# Fitting a helical minibinder to a HIT domain-containing protein

A surface that mixes acidic and basic side chains with prolines, alanines and exposed backbone poses an awkward chemical problem: a binder must cover the nonpolar patches while compensating any polar group it takes out of water. The site studied here, on a HIT domain-containing protein from Pseudomonadota, was such a surface.

Target sequence: MTLNEALNDEGSAAPAADLPAGADTPVAEANCPLCATPGGDWVFNCSKFRVIEALDPEYPGFLRLIWNDHVREFSDLSREDRMLCMDAVVLLEQFVLRVFKADKANIATLGNVVPHLHWHVIPRFTDDKHFPAPVWATAKPGISLSPRQQLVLDSKPKWMQVLRAELHKAFPN

Starting minibinder, 67 residues: SPPTLAQLVRREQLRGNYAFYAERYRQFRERGSERGIRMMEQSLERALAAMKAAGDTDADEVAALYV

Co-folded model of the target and the binder:
């Protein structure tokens, strides 16, 4: 299909019955760690997605939004589900900025190792182990958790209760 | 004495894990995945045991909601 053919398509779309083989098969789902487990420290679930804490010792408060169905790419979601997903990602971003006082939030899907749609939401601090570099870069030597990161770790029961309440209010289904 | 906030947060987390495995169990049963069914039965057993080990005296009642 050329770009011109795609632009001139009169809205014809492949039926759902033409989905790739194996995307929703019981074998593929059973072998996927995000289909078989919550994927981390459980925070919240609704009908479409769940939220966990990744338990990264270098980044307390590192959150993941995991789509419940086994879907590989963000573009595989319907428009409605994409909007729902992004609303939830924005809630997590705003939470880490407001509650953890992060200087930035890093947001990414990635997913090369586990090709099941999930979103990383990572609180970044100017004195964290990698700032301003990505979290996968070489860490700064001799850096322990920053004071704000230590506070996130130490206050987990309190912020967990707040985060769950905000997610339940925003996503009641 | 009443549970601490940390204990309440942990209790809700363990119940959330059980609910996740219970829904996956239902889905694998509908799809006829014998391997998935067996994996979820093991996960449900461990999740219930974790709830009880954490002092959730309502663990069996909560698990029954997902039968």

Every structure and binding outcome below was computed, and none was measured. Each variant was made from the running best and compared with it.

## The middle and start of the first helix

The first variant carried F20->E, in the binder's first helix, where the phenylalanine had rested against target A36, T37, P38 and R50. The predicted effect was strongly negative. No reliable placement emerged for the binder. Although target R50 offered an opposite charge, a carboxylate probably could not substitute for a ring covering alanine and proline.

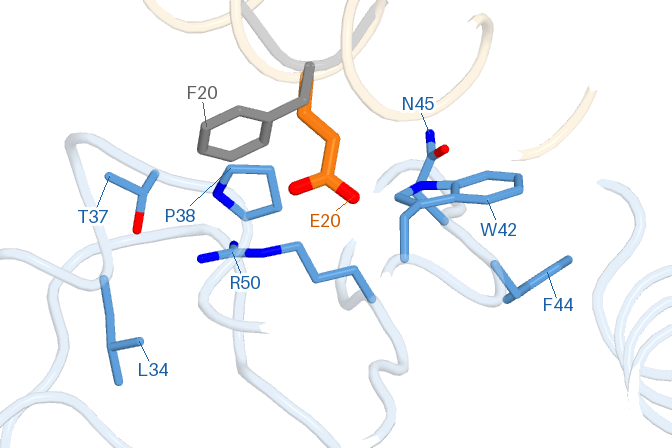
F20->E laid onto the earlier pose near target T37, P38 and R50, with the old side chain gray, the new one orange and target residues blue. These views use one predicted model apiece and draw its polar contacts as dashes; the discussion ignores those that don't recur across predictions.

V9->E altered a binder valine that touched P157 and M160 on a target helix and hydrogen-bonded through its backbone to target R164. This brought a large predicted gain and became the running best. The glutamate kept both nonpolar contacts and formed a salt bridge with R164, a plausible benefit in this setting. The binder also shifted, however, so the charge pair may not have been the whole explanation.

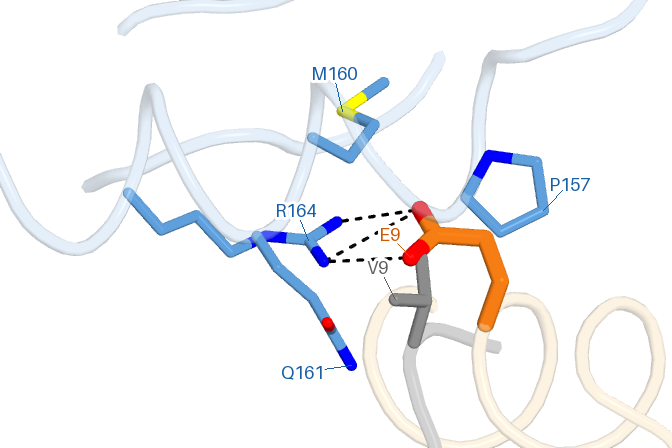
V9->E beside target P157, M160 and R164.

In the shifted pose, binder F20 lay against target P38, N45 and R50. Replacing it by F20->I was expected to reduce affinity sharply, and the binder had no dependable position. Isoleucine is also hydrophobic, which suggested that the ring's breadth and flatness mattered.

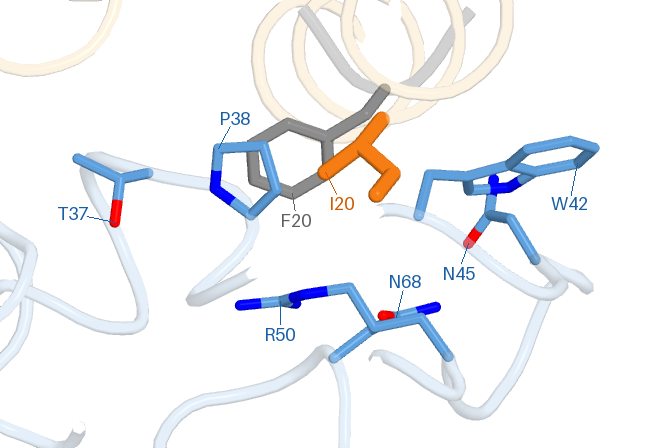
F20->I among target P38, N45 and R50.

## The two ends of the first helix

R31->P replaced a binder arginine that formed a salt bridge with target D69. A large predicted loss followed. The proline made no consistent target contact, and the binder moved. Besides lacking charge, proline has no backbone NH, so it may have distorted the end of the helix.

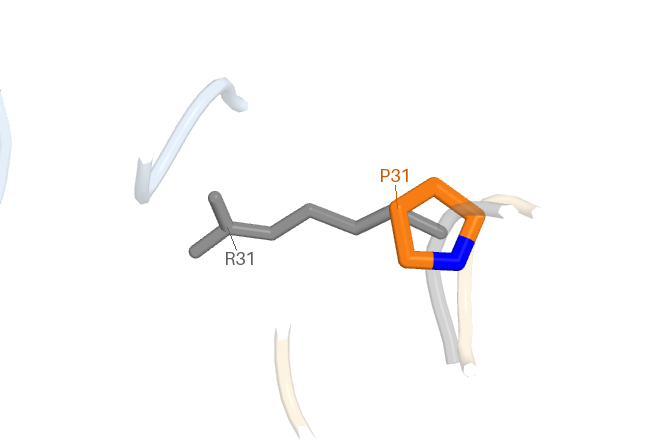
R31->P, with the old binder laid onto the new pose and no target residue near enough to draw.

L5->Y and F28->V came together. Binder L5 had only grazed target P157, while binder F28 leaned on target A28. The pair was predicted to be highly deleterious. The tyrosine settled against P157, but the valine scarcely reached target V27 and A28, and binder R35 lost its hydrogen bond to the A28 backbone. A looser hold on that loop was a possible cause, though neither replacement was tested alone.

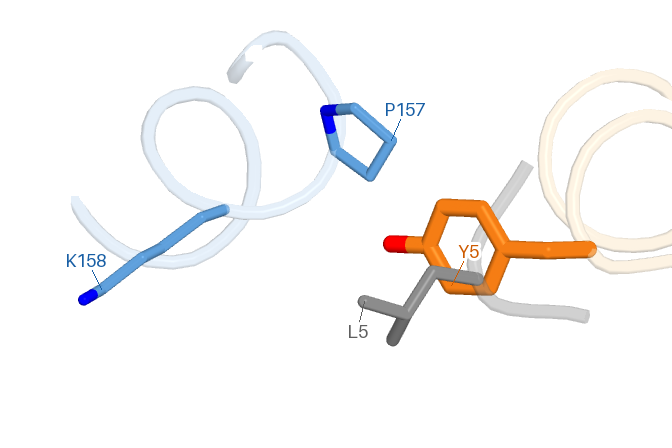
L5->Y next to target P157 and K158.

R24->L changed a binder arginine that lay against target N68, hydrogen-bonded to its backbone and paired with target D69. The replacement was predicted to diminish binding greatly, and no trustworthy complex was obtained. Leucine's side chain cannot donate hydrogen bonds, which probably made it a poor partner for these polar groups.

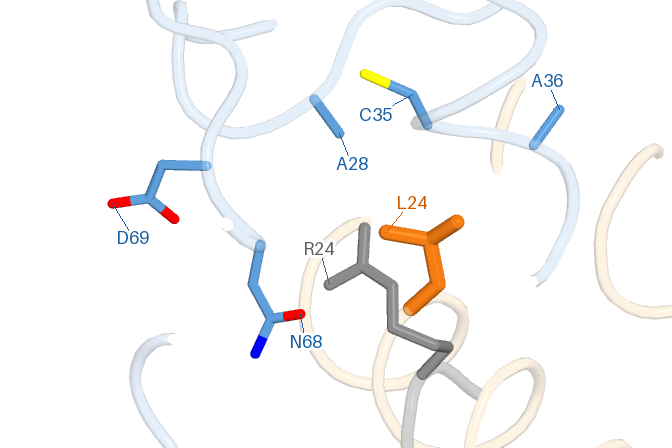
R24->L near target C35, N68 and D69.

## Facing the target's helix and strand

E9->D shortened the binder side chain that touched target P157 and M160 and paired with R164. Here the predicted effect was heavily negative. Aspartate retained all three interactions, and binder L5 gained a contact with target K158, so the contacts did not explain the result. Aspartate's lower tendency to form helices may have contributed.

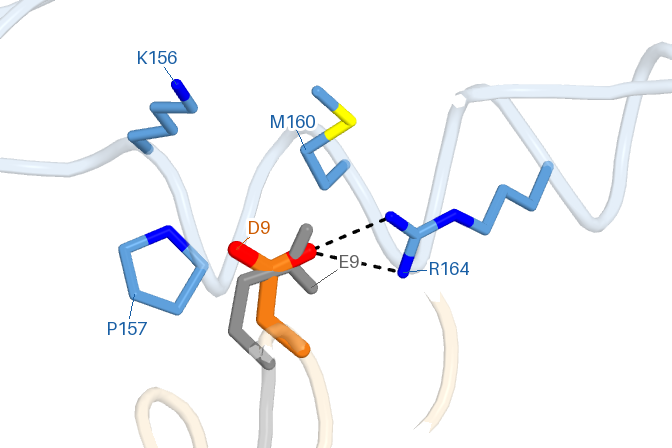
E9->D with target P157, M160 and R164.

Q13->Y put an aromatic ring where the binder's glutamine had met target D41. Affinity was expected to fall steeply. The tyrosine touched both D41 and target W42, but binder E9 lost its contact with target M160 and its salt bridge to R164. The bulky ring may have gained its own contact at a neighbor's expense.

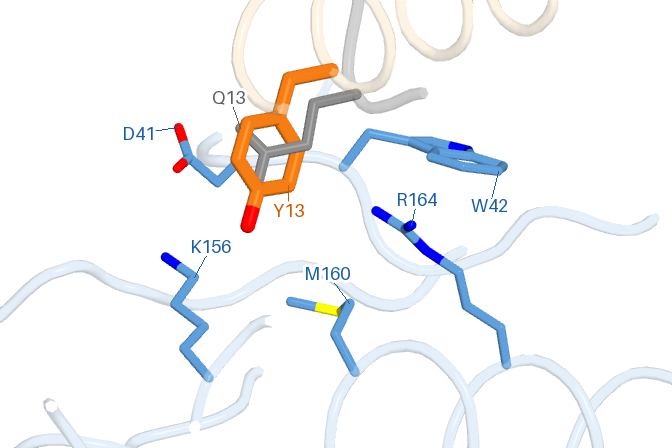
Q13->Y beside target D41, W42 and R164.

Another variant combined G16->Y with F20->S. Binder G16 had just brushed target W42 and N45, whereas binder F20 covered target P38, N45 and R50. The result was a predicted loss. In a shifted pose, the tyrosine met target W42, V43 and R164 and hydrogen-bonded to the V43 backbone, while the serine touched W42. Binder E9 again lost its salt bridge. The new ring may have partly offset removal of the old one, but their effects could not be separated.

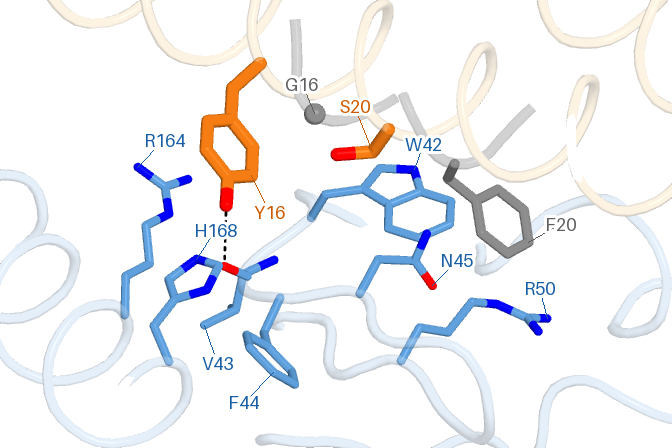
G16->Y and F20->S near target W42, V43, R50 and R164.

## Along the target's loops

R24->Q exchanged the binder arginine facing target N68 and D69 for a neutral amide. It was predicted to be severely deleterious. The binder shifted, and the glutamine hydrogen-bonded to the backbone of target C35. Polarity alone apparently could not match arginine's reach, charge and several hydrogen-bond donors.

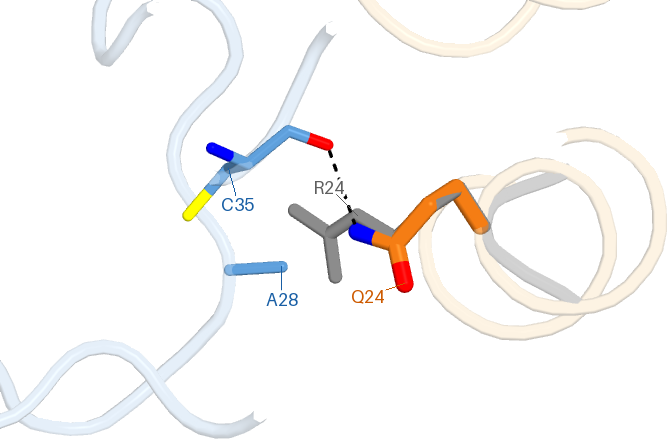
R24->Q near target A28 and C35, with the old binder laid onto the new pose.

R24->E reversed the charge of the same binder residue, beside target N68 and D69. The predicted loss was large, and the binder could not be placed with confidence. A carboxylate would probably be repelled by both the aspartate and nearby backbone oxygens.

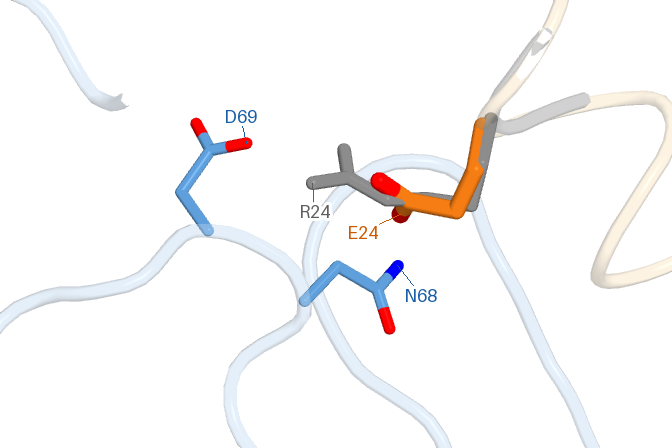
R24->E laid onto the earlier pose beside target N68 and D69.

## Around target W42 and R164

Q13->T and N17->T were made together, at binder residues touching target D41 and P38, respectively. The pair was predicted to boost binding and became the running best. Binder T13 nestled against target W42 and hydrogen-bonded to R164, while binder T17 only skimmed P38 and W42. The pose shifted, bringing binder L5 and A6 onto target P157 and separating binder R24 from target D69. The contacts suggested a good fit for a compact polar residue at position 13, but neither threonine could be credited alone.

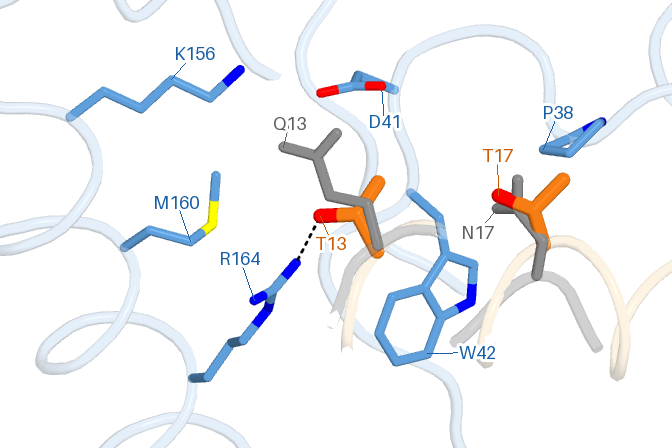
Q13->T and N17->T among target P38, D41, W42 and R164.

E9->V restored the binder's starting residue. By now the glutamate, still touching target P157 and M160 and bonded to R164, also sat near the like charge of target D41. The predicted effect was positive, and this variant was carried forward. Valine kept the nonpolar contacts and the backbone hydrogen bond to R164, and binder L5 gained target Q161. With binder T13 now also engaging R164, the salt bridge may no longer have repaid the repulsion from D41. The preferred residue at this position thus depended on its surroundings.

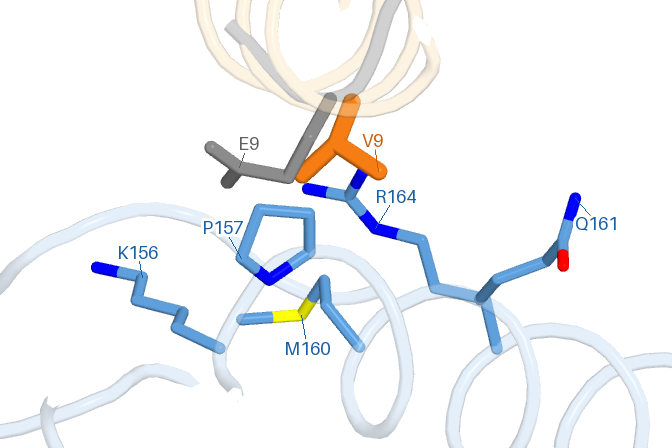
E9->V beside target P157, M160 and R164.

## Across both binder helices

M39->I, in the binder's second helix, replaced a methionine resting on target A30. It was predicted to be neutral, and the running best stayed unchanged. Isoleucine touched the same alanine, so either nonpolar shape seemed adequate.

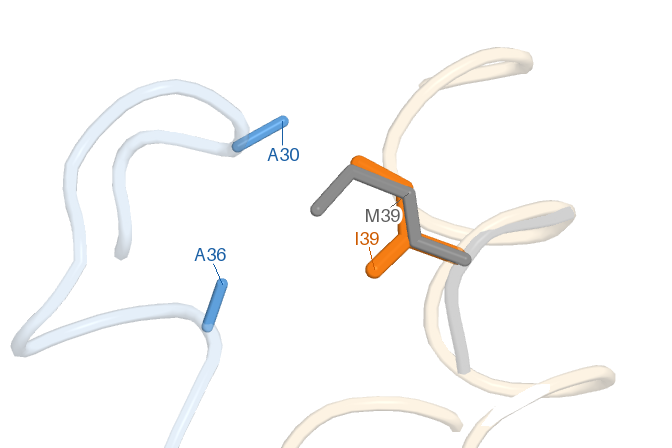
M39->I near target A30 and A36.

R10->Y was paired with F20->I. Binder R10 had formed a salt bridge with target D41, and binder F20 lay over target A36, T37, P38 and R50. Together they were expected to reduce affinity greatly, and no convincing pose remained. F20->I had done likewise alone in an earlier background, so the tyrosine's effect stayed unknown.

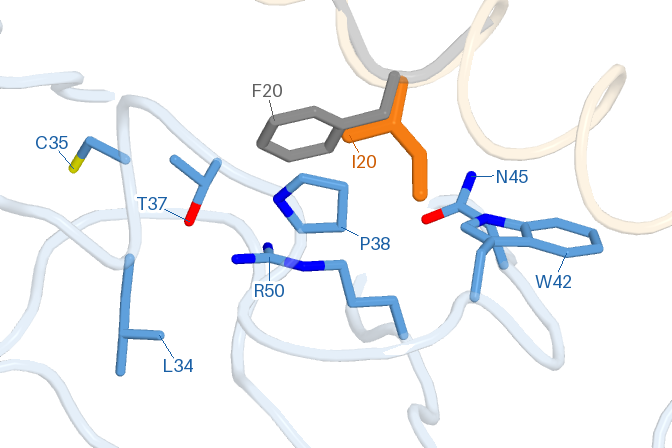
F20->I laid onto the earlier pose near target T37, P38 and R50.

R24->Q and R31->Q removed two binder arginines. R24 had touched target A28 and C35 and hydrogen-bonded to the backbone of C35 and N68, despite lying near positively charged target R50. R31 had bonded to the backbone of target P26 and A28. The variant gave a large predicted loss and no reliable binding geometry. The shorter amides probably could not maintain this network, though each one's share was unclear.

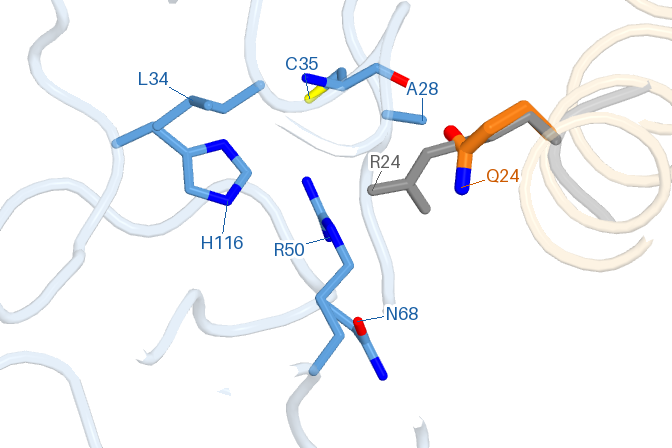
R24->Q laid onto the earlier pose among target A28, C35, R50 and N68.

R24->M placed a long, flexible side chain where the binder arginine had engaged target A28, C35 and N68. Binding was predicted to diminish sharply, and the binder's position was again uncertain. Length without hydrogen-bond donors appeared insufficient, consistent with a need for arginine's guanidinium group.

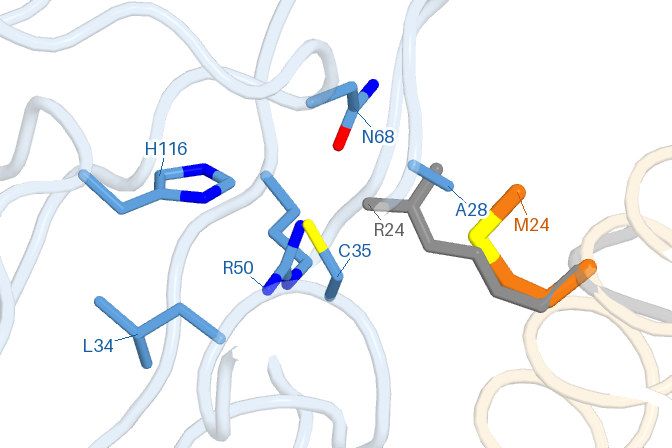
R24->M laid onto the earlier pose near target A28, C35 and N68.

## The whole interface

The best design overall was: SPPTLAQLVRRETLRGTYAFYAERYRQFRERGSERGIRMMEQSLERALAAMKAAGDTDADEVAALYV

It differed from the start only by Q13->T and N17->T, since position 9 had returned to valine. It showed a large predicted gain over the start, with a confidently modelled interface.

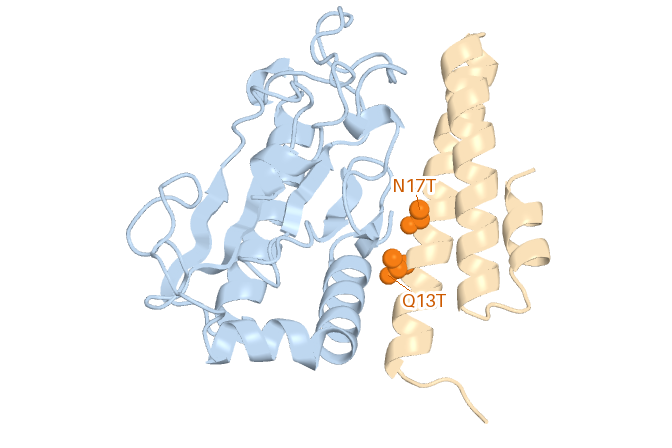
The final complex, with the target pale blue, the binder pale orange and side chains that differ from the start as orange spheres.

Against this target, the predictions favored a binder whose first helix carried most of the interface. The clearest preferences were an aromatic ring at binder position 20, over target A36 to P38 and R50, and arginine at binder position 24, donating hydrogen bonds to loop backbone. Arginine at 31 and phenylalanine at 28 of the binder had thinner support, coming from a proline replacement and paired changes.

Near target W42 and R164, the predictions favored threonines at binder positions 13 and 17, taken together, with valine at 9. Glutamate was preferred at 9 only before those threonines were present. Binder position 39 accepted methionine or isoleucine. The predictions argued against giving the binder an acidic or branched aliphatic residue at 20, a neutral or acidic one at 24, aspartate at 9, tyrosine at 13 or proline at 31.